Minibinder edits against a Flavobacteriaceae TonB-dependent receptor

The target was a TonB-dependent receptor from a Flavobacteriaceae bacterium.

Target sequence: MKISTKTRMIIATCLILTASISYSQQLITGNILDDSGKQIAFASVIEPETSFGTTTNKKGEFTLNIKKLPTKVTISSLNHIQKTIVVNSTENITVILQNRKKKKSSKE

Starting binder sequence: SEEDERILKFAEKVYDLLEEMAGERAKDYGVVHLFDEDEDPLGVGVMKKNSIEAKEISIDDLSLEKAREVIREVLQ

Predicted starting complex, target first:
């Protein structure tokens, strides 16, 4: 008794689809702090290669779907110096943004 | 700064309103500070994740009435 060629093709197709689904995206998580350690809410987190992005929540936390590592991620927030980092793993990351130059010392 | 605090407080209210209006869908959206190339604040944006476009709530009209309108547009 022989298994038909059509049956063999169906089985192979299902395996390919399952494999494709299992590697189609990776999730990176992180949080963003200013240079005094305060959480930065509502910042922009963008992957330049794809132009897709996310925002940080009220606690400065973000999640971003990416297709492959390594990748670059650009973080922007009002009154902070923009930073681009290279992400090499899916480990939770902490990004520190430097405050943009103070116009003057508040000591005045 | 005082202006930055005002915008941040408003963004928190917009975030809360987004969660109220969107329910389970809220996880697919976010709130962001908007500013121009000179770092002058423009307002607060509401956007869908995995996109590059945010709908603006102008710094000149930081009201929850306007926020509801913008959120409604984004959720369509």
């Amino acid at each position: 008794m022989k298994i038909s060629t059509k049956t063999r093709m169906i089985i192979a197709t299902c395996l390919i689809l399952t494999a494709s689904i299992s590697y189609s995206q990776q999730l990176i998580t992180g949080n963003i702090l200013d240079d005094s350690g305060k959480q930065i809410a509502f910042a922009s987190v963008i992957e330049p290669e794809t132009s897709f992005g996310t925002t940080t929540n009220k606690k400065g936390e973000f999640t971003l779907n990416i297709k492959k590592l390594p990748t670059k991620v650009t973080i922007s927030s009002l009154n902070h110096i923009q930073k681009t980092i290279v992400v090499n793993s899916t480990e939770n990351i902490t990004v520190i943004l430097q405050n943009r130059k103070k116009k003057k010392s508040s000591k005045e | 700064s005082e202006e930055d605090e005002r915008i941040l407080k408003f963004a928190e209210k917009v975030y809360d309103l987004l969660e109220e209006m969107a329910g389970e869908r809220a996880k697919d959206y976010g709130v962001v500070h908007l500013f121009d190339e000179d770092e002058d604040p423009l307002g607060v944006g509401v956007m869908k994740k995995n996109s590059i476009e945010a709908k603006e709530i102008s710094i000149d009209d930081l009201s929850l009435e306007k926020a509801r309108e913008v959120i409604r547009e984004v959720l369509q």

Every structure and effect on binding described here was a computational prediction, and none was measured.

In round 1, following Ala11 to Phe and His33 to Val, the complex showed severely impaired predicted binding. Ala11, in the binder's first helix, had rested against target Phe42, while His33, in its first strand, had paired backbone to backbone with the same residue. The variant could not be placed with confidence. Phenylalanine may have crowded a spot suited to alanine, but the effects of the two edits could not be separated.

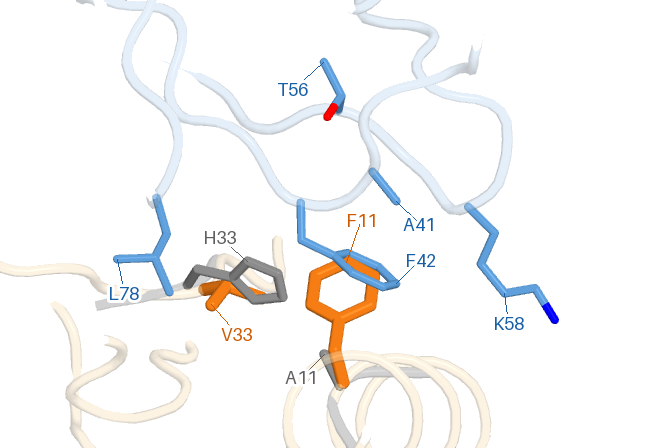
Ala11 to Phe and His33 to Val laid onto the earlier pose near target Ala41, Phe42 and Leu78, with old side chains gray, new ones orange and target residues blue. Only one of the repeated predictions is pictured each time, with dashes for its possible hydrogen bonds; only those that persist from model to model count as bonds in the text.

Carrying Gly30 to Asp in round 2, the binder was predicted to interact far more weakly than the baseline, the best design up to that point. Gly30, in the first strand, had only grazed target Thr55, and with aspartate no reliable pose emerged. The site may have lacked room for a side chain or tolerated a charge poorly.

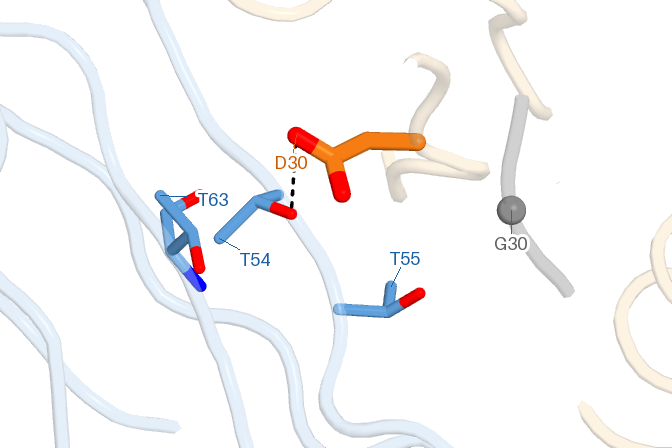
Gly30 to Asp beside target Thr54, Thr55 and Thr63.

For round 3, Phe35 to Tyr with Ile52 to Phe, the summary was a large predicted setback. Binder Phe35, in the first strand, had lain against target Ser77 and Leu78, and binder Ile52, in a loop, against target Ser51. The model found no convincing arrangement for the variant. Either the added hydroxyl or the bulkier ring could have spoiled a close fit.

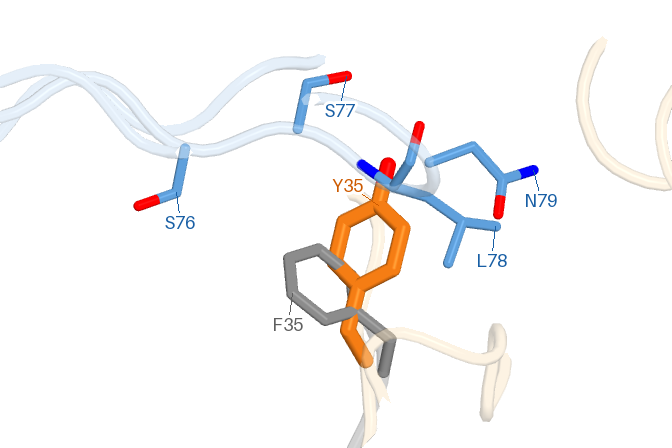
Phe35 to Tyr laid onto the earlier pose near target Ser76, Ser77, Leu78 and Asn79.

In round 4, Tyr15 to Asp and Lys49 to Leu yielded a binder predicted to be tighter. In the first helix, Tyr15 had leaned on target Phe42, Asn57 and Lys58. Aspartate gave up Asn57, kept the other contacts and formed a salt bridge with Lys58. In the binder's loop, Lys49 had merely brushed target Gly53, Thr54 and Thr55's neighbourhood at Thr63, whereas leucine settled against Thr54 and Thr55. Charge pairing and nonpolar contact with the threonines could both have helped, outweighing the loss of a backbone hydrogen bond from binder Val31 to target Thr55. Both edits entered the baseline.

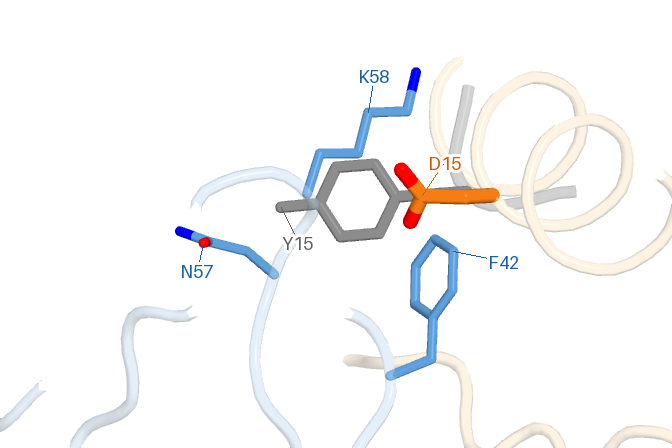
Tyr15 to Asp beside target Phe42, Asn57 and Lys58.

Round 5's substitutions, Val32 to Pro and Glu39 to Asn, sharply reduced predicted affinity. Val32, in the binder's first strand, had sat against target Ser44 and Thr55, and Glu39, in a loop, had formed a salt bridge with target Arg100. No dependable pose remained. Proline lacks a backbone amide hydrogen and tends to distort strands, making it a plausible cause, though this round alone could not show that.

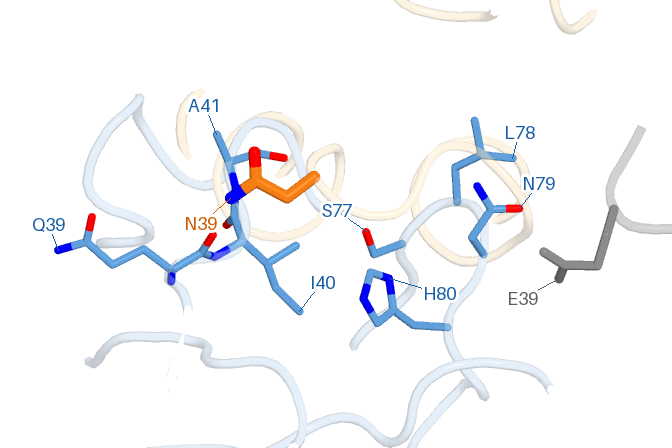
Glu39 to Asn laid onto the earlier pose near target Ser77, Leu78, Asn79 and His80.

The short version for round 6, Gly30 to Phe, was that binding was predicted to be much worse. Glycine's faint contact with target Thr55 gave way to a complex that could not be modelled confidently. With both a small acid and a large aromatic faring badly here, the likely requirement was glycine's size or backbone freedom.

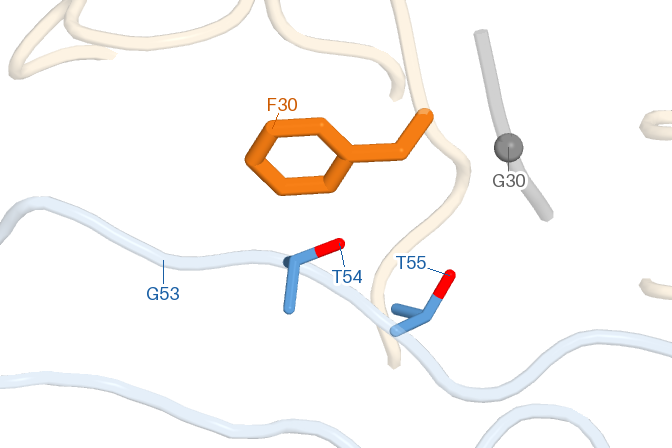
Gly30 to Phe beside target Gly53, Thr54 and Thr55.

In round 7, following Glu39 to Leu, the complex showed essentially unchanged predicted binding. Leucine still lay against target Arg100 but could not form glutamate's salt bridge, suggesting that this charge pair had contributed little on balance. The baseline kept Glu39.

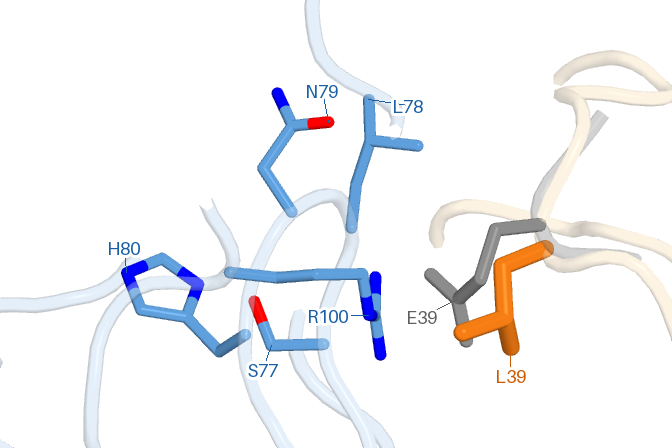
Glu39 to Leu beside target Leu78, Asn79 and Arg100.

Carrying Glu39 to Asn alone in round 8, the binder was predicted to interact more strongly than the baseline. Asparagine also gave up the salt bridge and stayed against target Arg100, but it added hydrogen bonds to the backbone and side chain of target Asn79. Its short amide can both donate and accept such bonds, which probably gave it the advantage over glutamate and leucine. Asn39 was carried forward, and the result pointed to Pro32 as the problem in round 5.

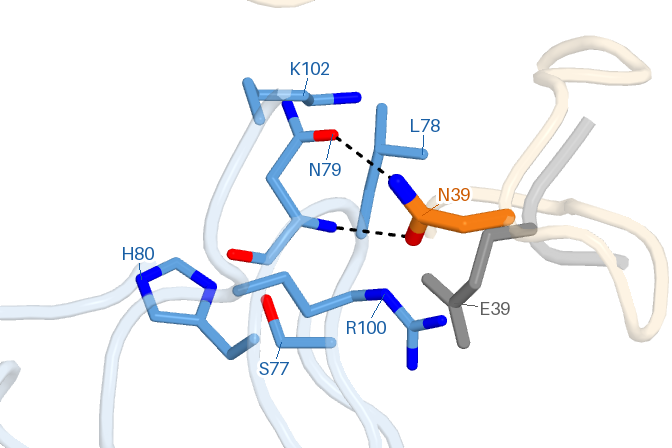
Glu39 to Asn beside target Leu78, Asn79, His80 and Arg100.

For round 9, His33 to Gln with Leu49 to Lys, the summary was a neutral change in predicted binding. Binder Gln33 kept histidine's backbone pairing and side-chain contact with target Phe42. It traded packing against target Leu78 for hydrogen bonds to target Ser77 and the backbones of Ala41 and Leu78. The restored Lys49 lost leucine's snug fit on target Thr54 and Thr55, and binder Leu8 left target Phe42. Gains and losses may have cancelled, or both edits may have mattered little. Neither was kept.

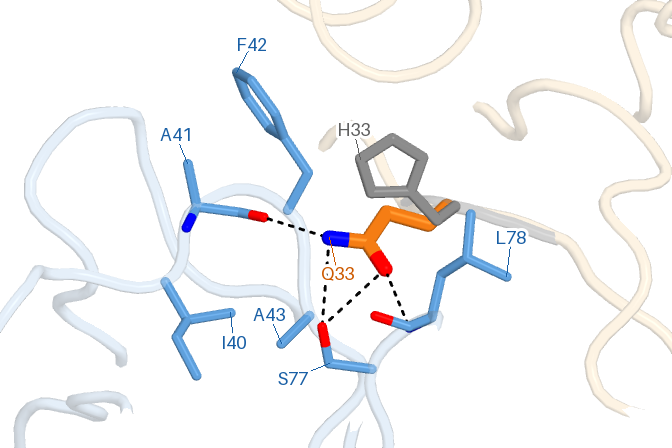
His33 to Gln beside target Ala41, Phe42, Ser77 and Leu78.

In round 10, Ser51 to Tyr yielded a binder predicted to be far looser. Binder Ser51, in a loop, had made a backbone-to-backbone hydrogen bond with target Gly53. Tyrosine lost that bond and only skimmed target Ser51, Phe52 and Gly53. The large ring probably kept the loop from lying close to the target's strand.

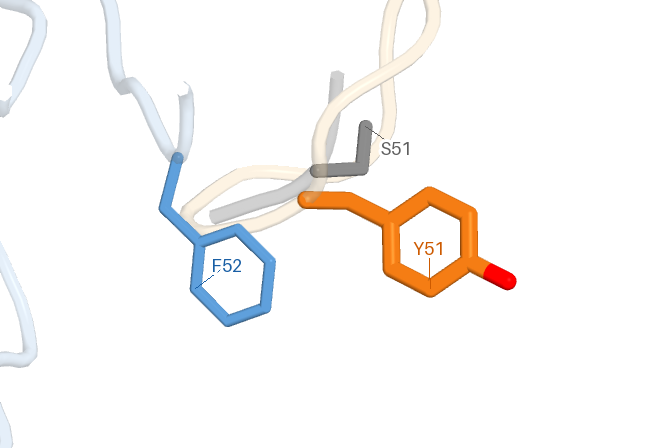
Ser51 to Tyr beside target Phe52.

Round 11's Ser51 to Leu substitution greatly reduced predicted affinity. Leucine made no lasting contact with the target, so the bond to Gly53 was again lost. Binder Leu49 also left target Thr55, and binder Asn50 left target Asn65, although binder Ile52 picked up target Ser51. Together with round 10, this suggested that the loop's shape depended on a small or polar residue here.

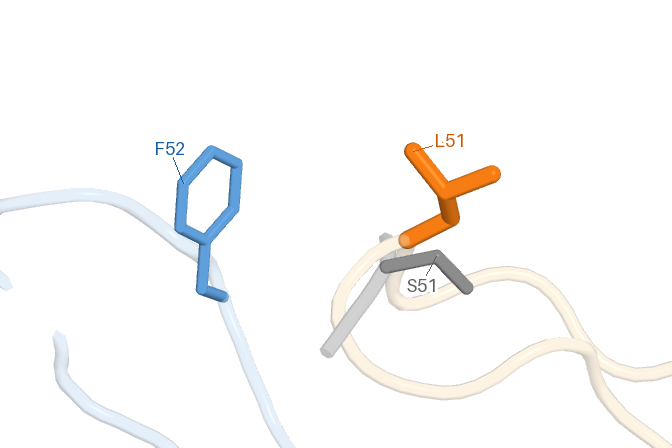
Ser51 to Leu beside target Phe52.

The short version for round 12, Val31 to Gln, was much worse predicted binding. Like valine, glutamine at this first-strand position touched target Phe42, and it even regained the backbone hydrogen bond to target Thr55. The contacts did not explain the drop. Valine's preference for strands and its nonpolar surface beside the aromatic ring may have mattered more.

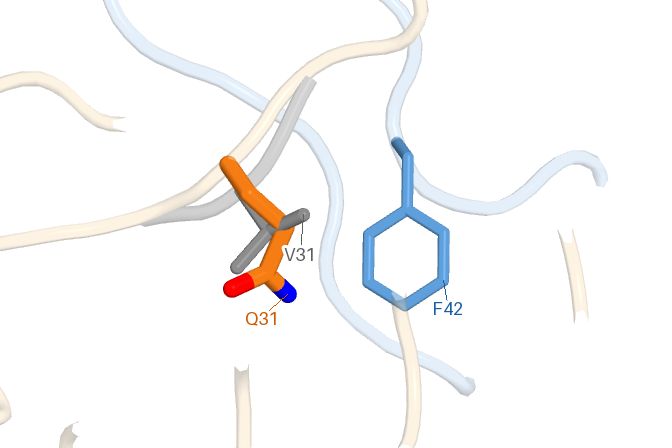
Val31 to Gln beside target Phe42.

In round 13, following Asp4 to Gly and Ala11 to Leu, the complex showed heavily impaired predicted binding. Both positions lay in the binder's first helix. Glycine lost aspartate's hydrogen bond to target Asn79. Leu11 still touched target Phe42, but binder His33 no longer packed against that ring. Crowding at position 11 would fit round 1 too, although the lost bond or glycine's tendency to loosen helices could equally have been responsible.

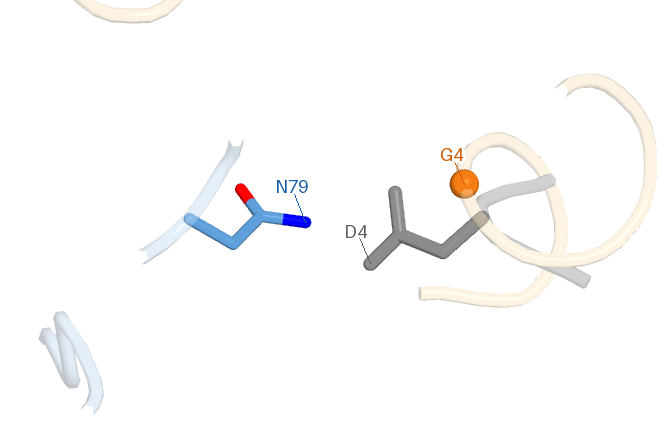
Asp4 to Gly beside target Asn79.

Carrying Asn50 to Val in round 14, the binder was predicted to interact much more weakly than the baseline. In the binder's loop, Asn50 had paired backbones with target Gly53 and had rested on target Asn65, hydrogen bonding to its backbone. Valine kept none of this and only grazed target Phe52. Binder Leu49 lost target Thr55, and more distant contacts with target Lys58 and Ser76 also went. The asparagine amide had probably anchored the loop in a way that a branched, nonpolar side chain could not.

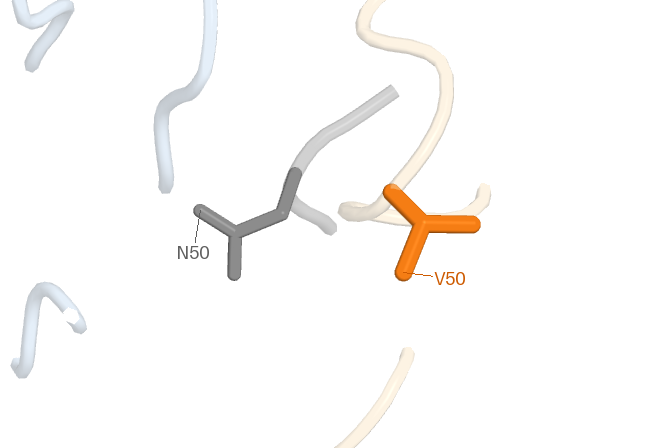
Asn50 to Val, with the old binder laid onto the new pose and no target residue close enough to be drawn.

For round 15, Asp16 to Tyr, the summary was no real change in predicted binding. Asp16, in the binder's first helix, had formed a salt bridge with target Lys58. Tyrosine found no steady partner, and binder Asp15 also stopped packing against that lysine. The salt bridge appeared dispensable, perhaps because water competes for such surface charges. The baseline kept Asp16.

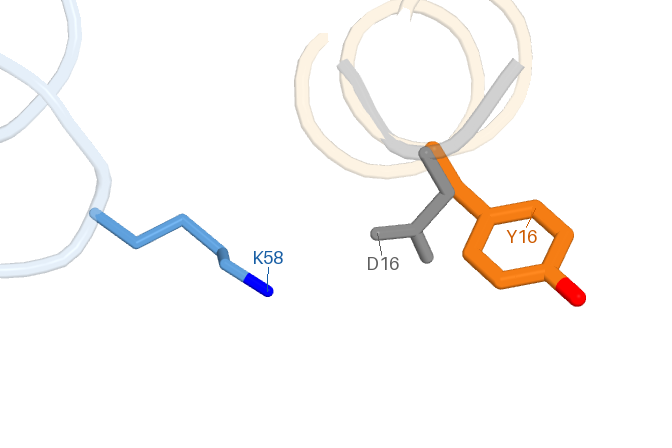
Asp16 to Tyr beside target Lys58.

In round 16, Pro41 to Asp and Met47 to Ile yielded a binder predicted to be much looser. Asp41, in a binder loop, still touched target Leu78 as proline had. Ile47, in the second strand, lost methionine's contact with target Thr55. The whole pose shifted, drawing binder Leu8 and the His33 side chain away from target Phe42. Losing either proline's rigidity or methionine's flexible reach could have been the cause.

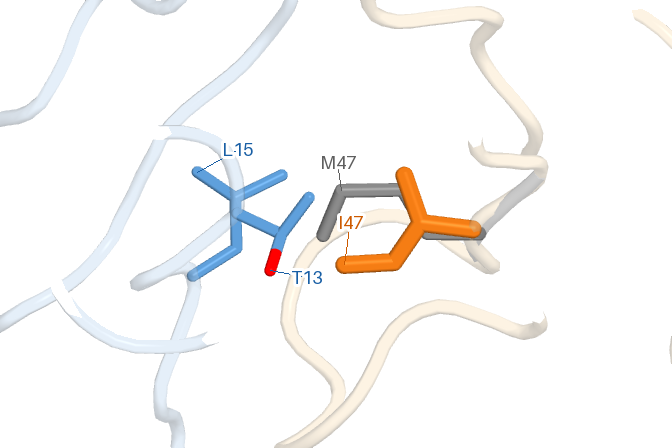
Met47 to Ile near target Thr13 and Leu15, with the old binder laid onto the new pose.

Round 17's Asn39 to Tyr substitution reduced predicted affinity. Tyrosine stayed against target Arg100 but lost asparagine's hydrogen bonds to target Asn79. Binder Asp4 also lost its bond to Asn79, and binder Pro41 and Leu8 slipped off target Leu78 and Phe42, respectively. Every residue tried at position 39 touched Arg100, so asparagine's fit to Asn79 was the likelier source of its advantage.

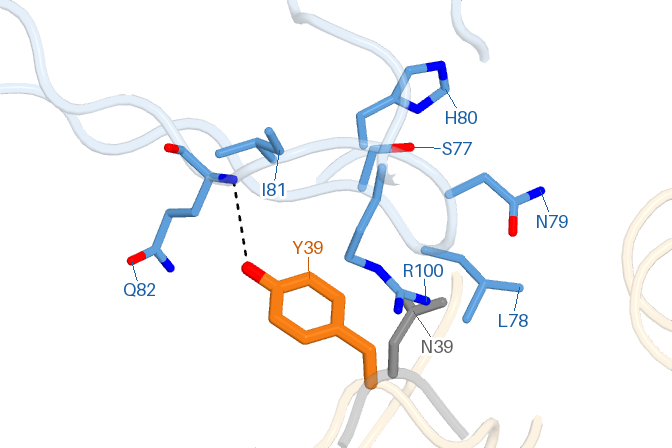
Asn39 to Tyr beside target Leu78, Asn79, His80 and Arg100.

The short version for round 18, Pro41 to Leu, was far worse predicted binding. Leucine made only glancing contact with target Leu78, where proline had fitted closely. Nearby, binder Asn39 lost its hydrogen bonds to target Asn79 and its contact with target Arg100. Proline's ring had probably held the loop in the shape that presented Asn39, which would also fit round 16.

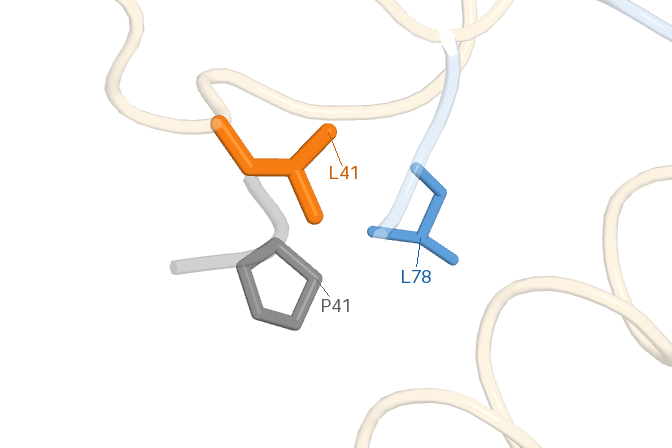
Pro41 to Leu beside target Leu78.

In round 19, following Phe35 to Met and Asn50 to Ser, the complex showed impaired predicted binding. Binder Met35 kept target Ser77 and Leu78 but no longer reached Ser76. Binder Ser50 lost asparagine's bonds to target Gly53 and Asn65 and only brushed target Phe52. Binder Leu49 and Ser51 also lost their holds on target Thr55 and Gly53, while binder Asn39 shifted toward target Ser77 and Leu78. The loop's loosening resembled round 14, though the methionine could have shared the blame.

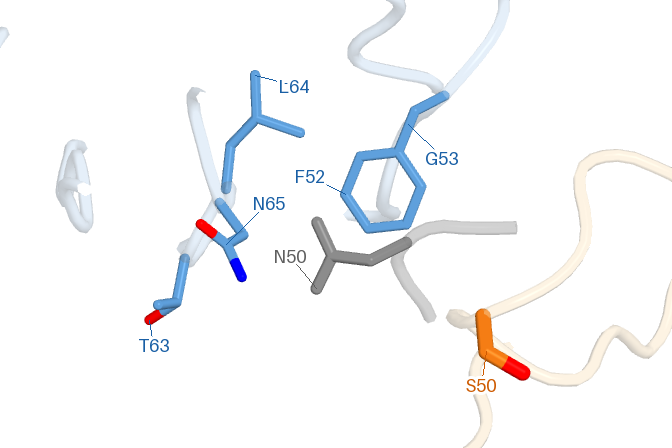
Asn50 to Ser beside target Phe52, Gly53, Thr63 and Asn65.

The best design overall was the baseline from round 8, carrying Tyr15 to Asp, Glu39 to Asn and Lys49 to Leu. It had a confidently modelled interface and was predicted to bind far better than the starting design.

Final binder sequence: SEEDERILKFAEKVDDLLEEMAGERAKDYGVVHLFDEDNDPLGVGVMKLNSIEAKEISIDDLSLEKAREVIREVLQ

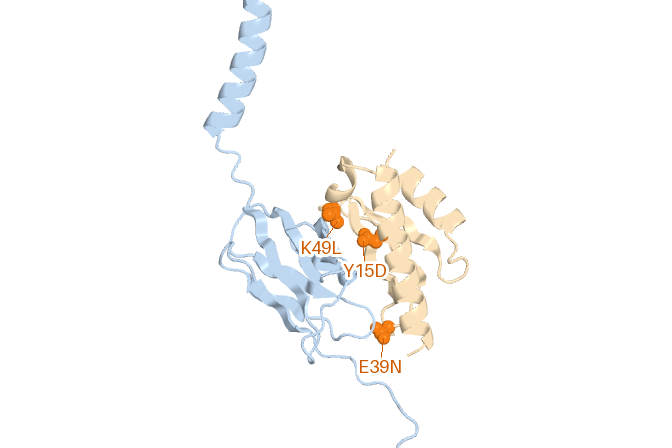
The whole final complex, with the target pale blue, the binder pale orange and the side chains that differ from the start as orange spheres.

The predictions favored a binder that surrounded target Phe42 with Leu8, Ala11, Glu12, Asp15, Val31 and His33, with position 33 also pairing backbones with it. Valine was preferred to glutamine at 31, and larger residues at 11 appeared only in paired edits that fared badly. Binder Val32, Met47 and Leu49 offered nonpolar side chains to target Thr55, and Phe35 covered target Ser76 to Leu78. Asp15 and Leu49 helped as a pair, with their separate shares unresolved.

In the binder's loops, the predictions favored short polar side chains and a preserved backbone shape. These were Asn39 for target Asn79, Pro41 against target Leu78, Asn50 for target Gly53 and Asn65, and Ser51 for backbone pairing with target Gly53. The salt bridges from binder Glu39 to target Arg100 and from binder Asp16 to target Lys58 appeared expendable. The changes to avoid were adding a side chain at binder position 30, adding bulk at 51, putting tyrosine at 39, replacing Pro41 or Asn50 and, most likely, introducing proline at 32.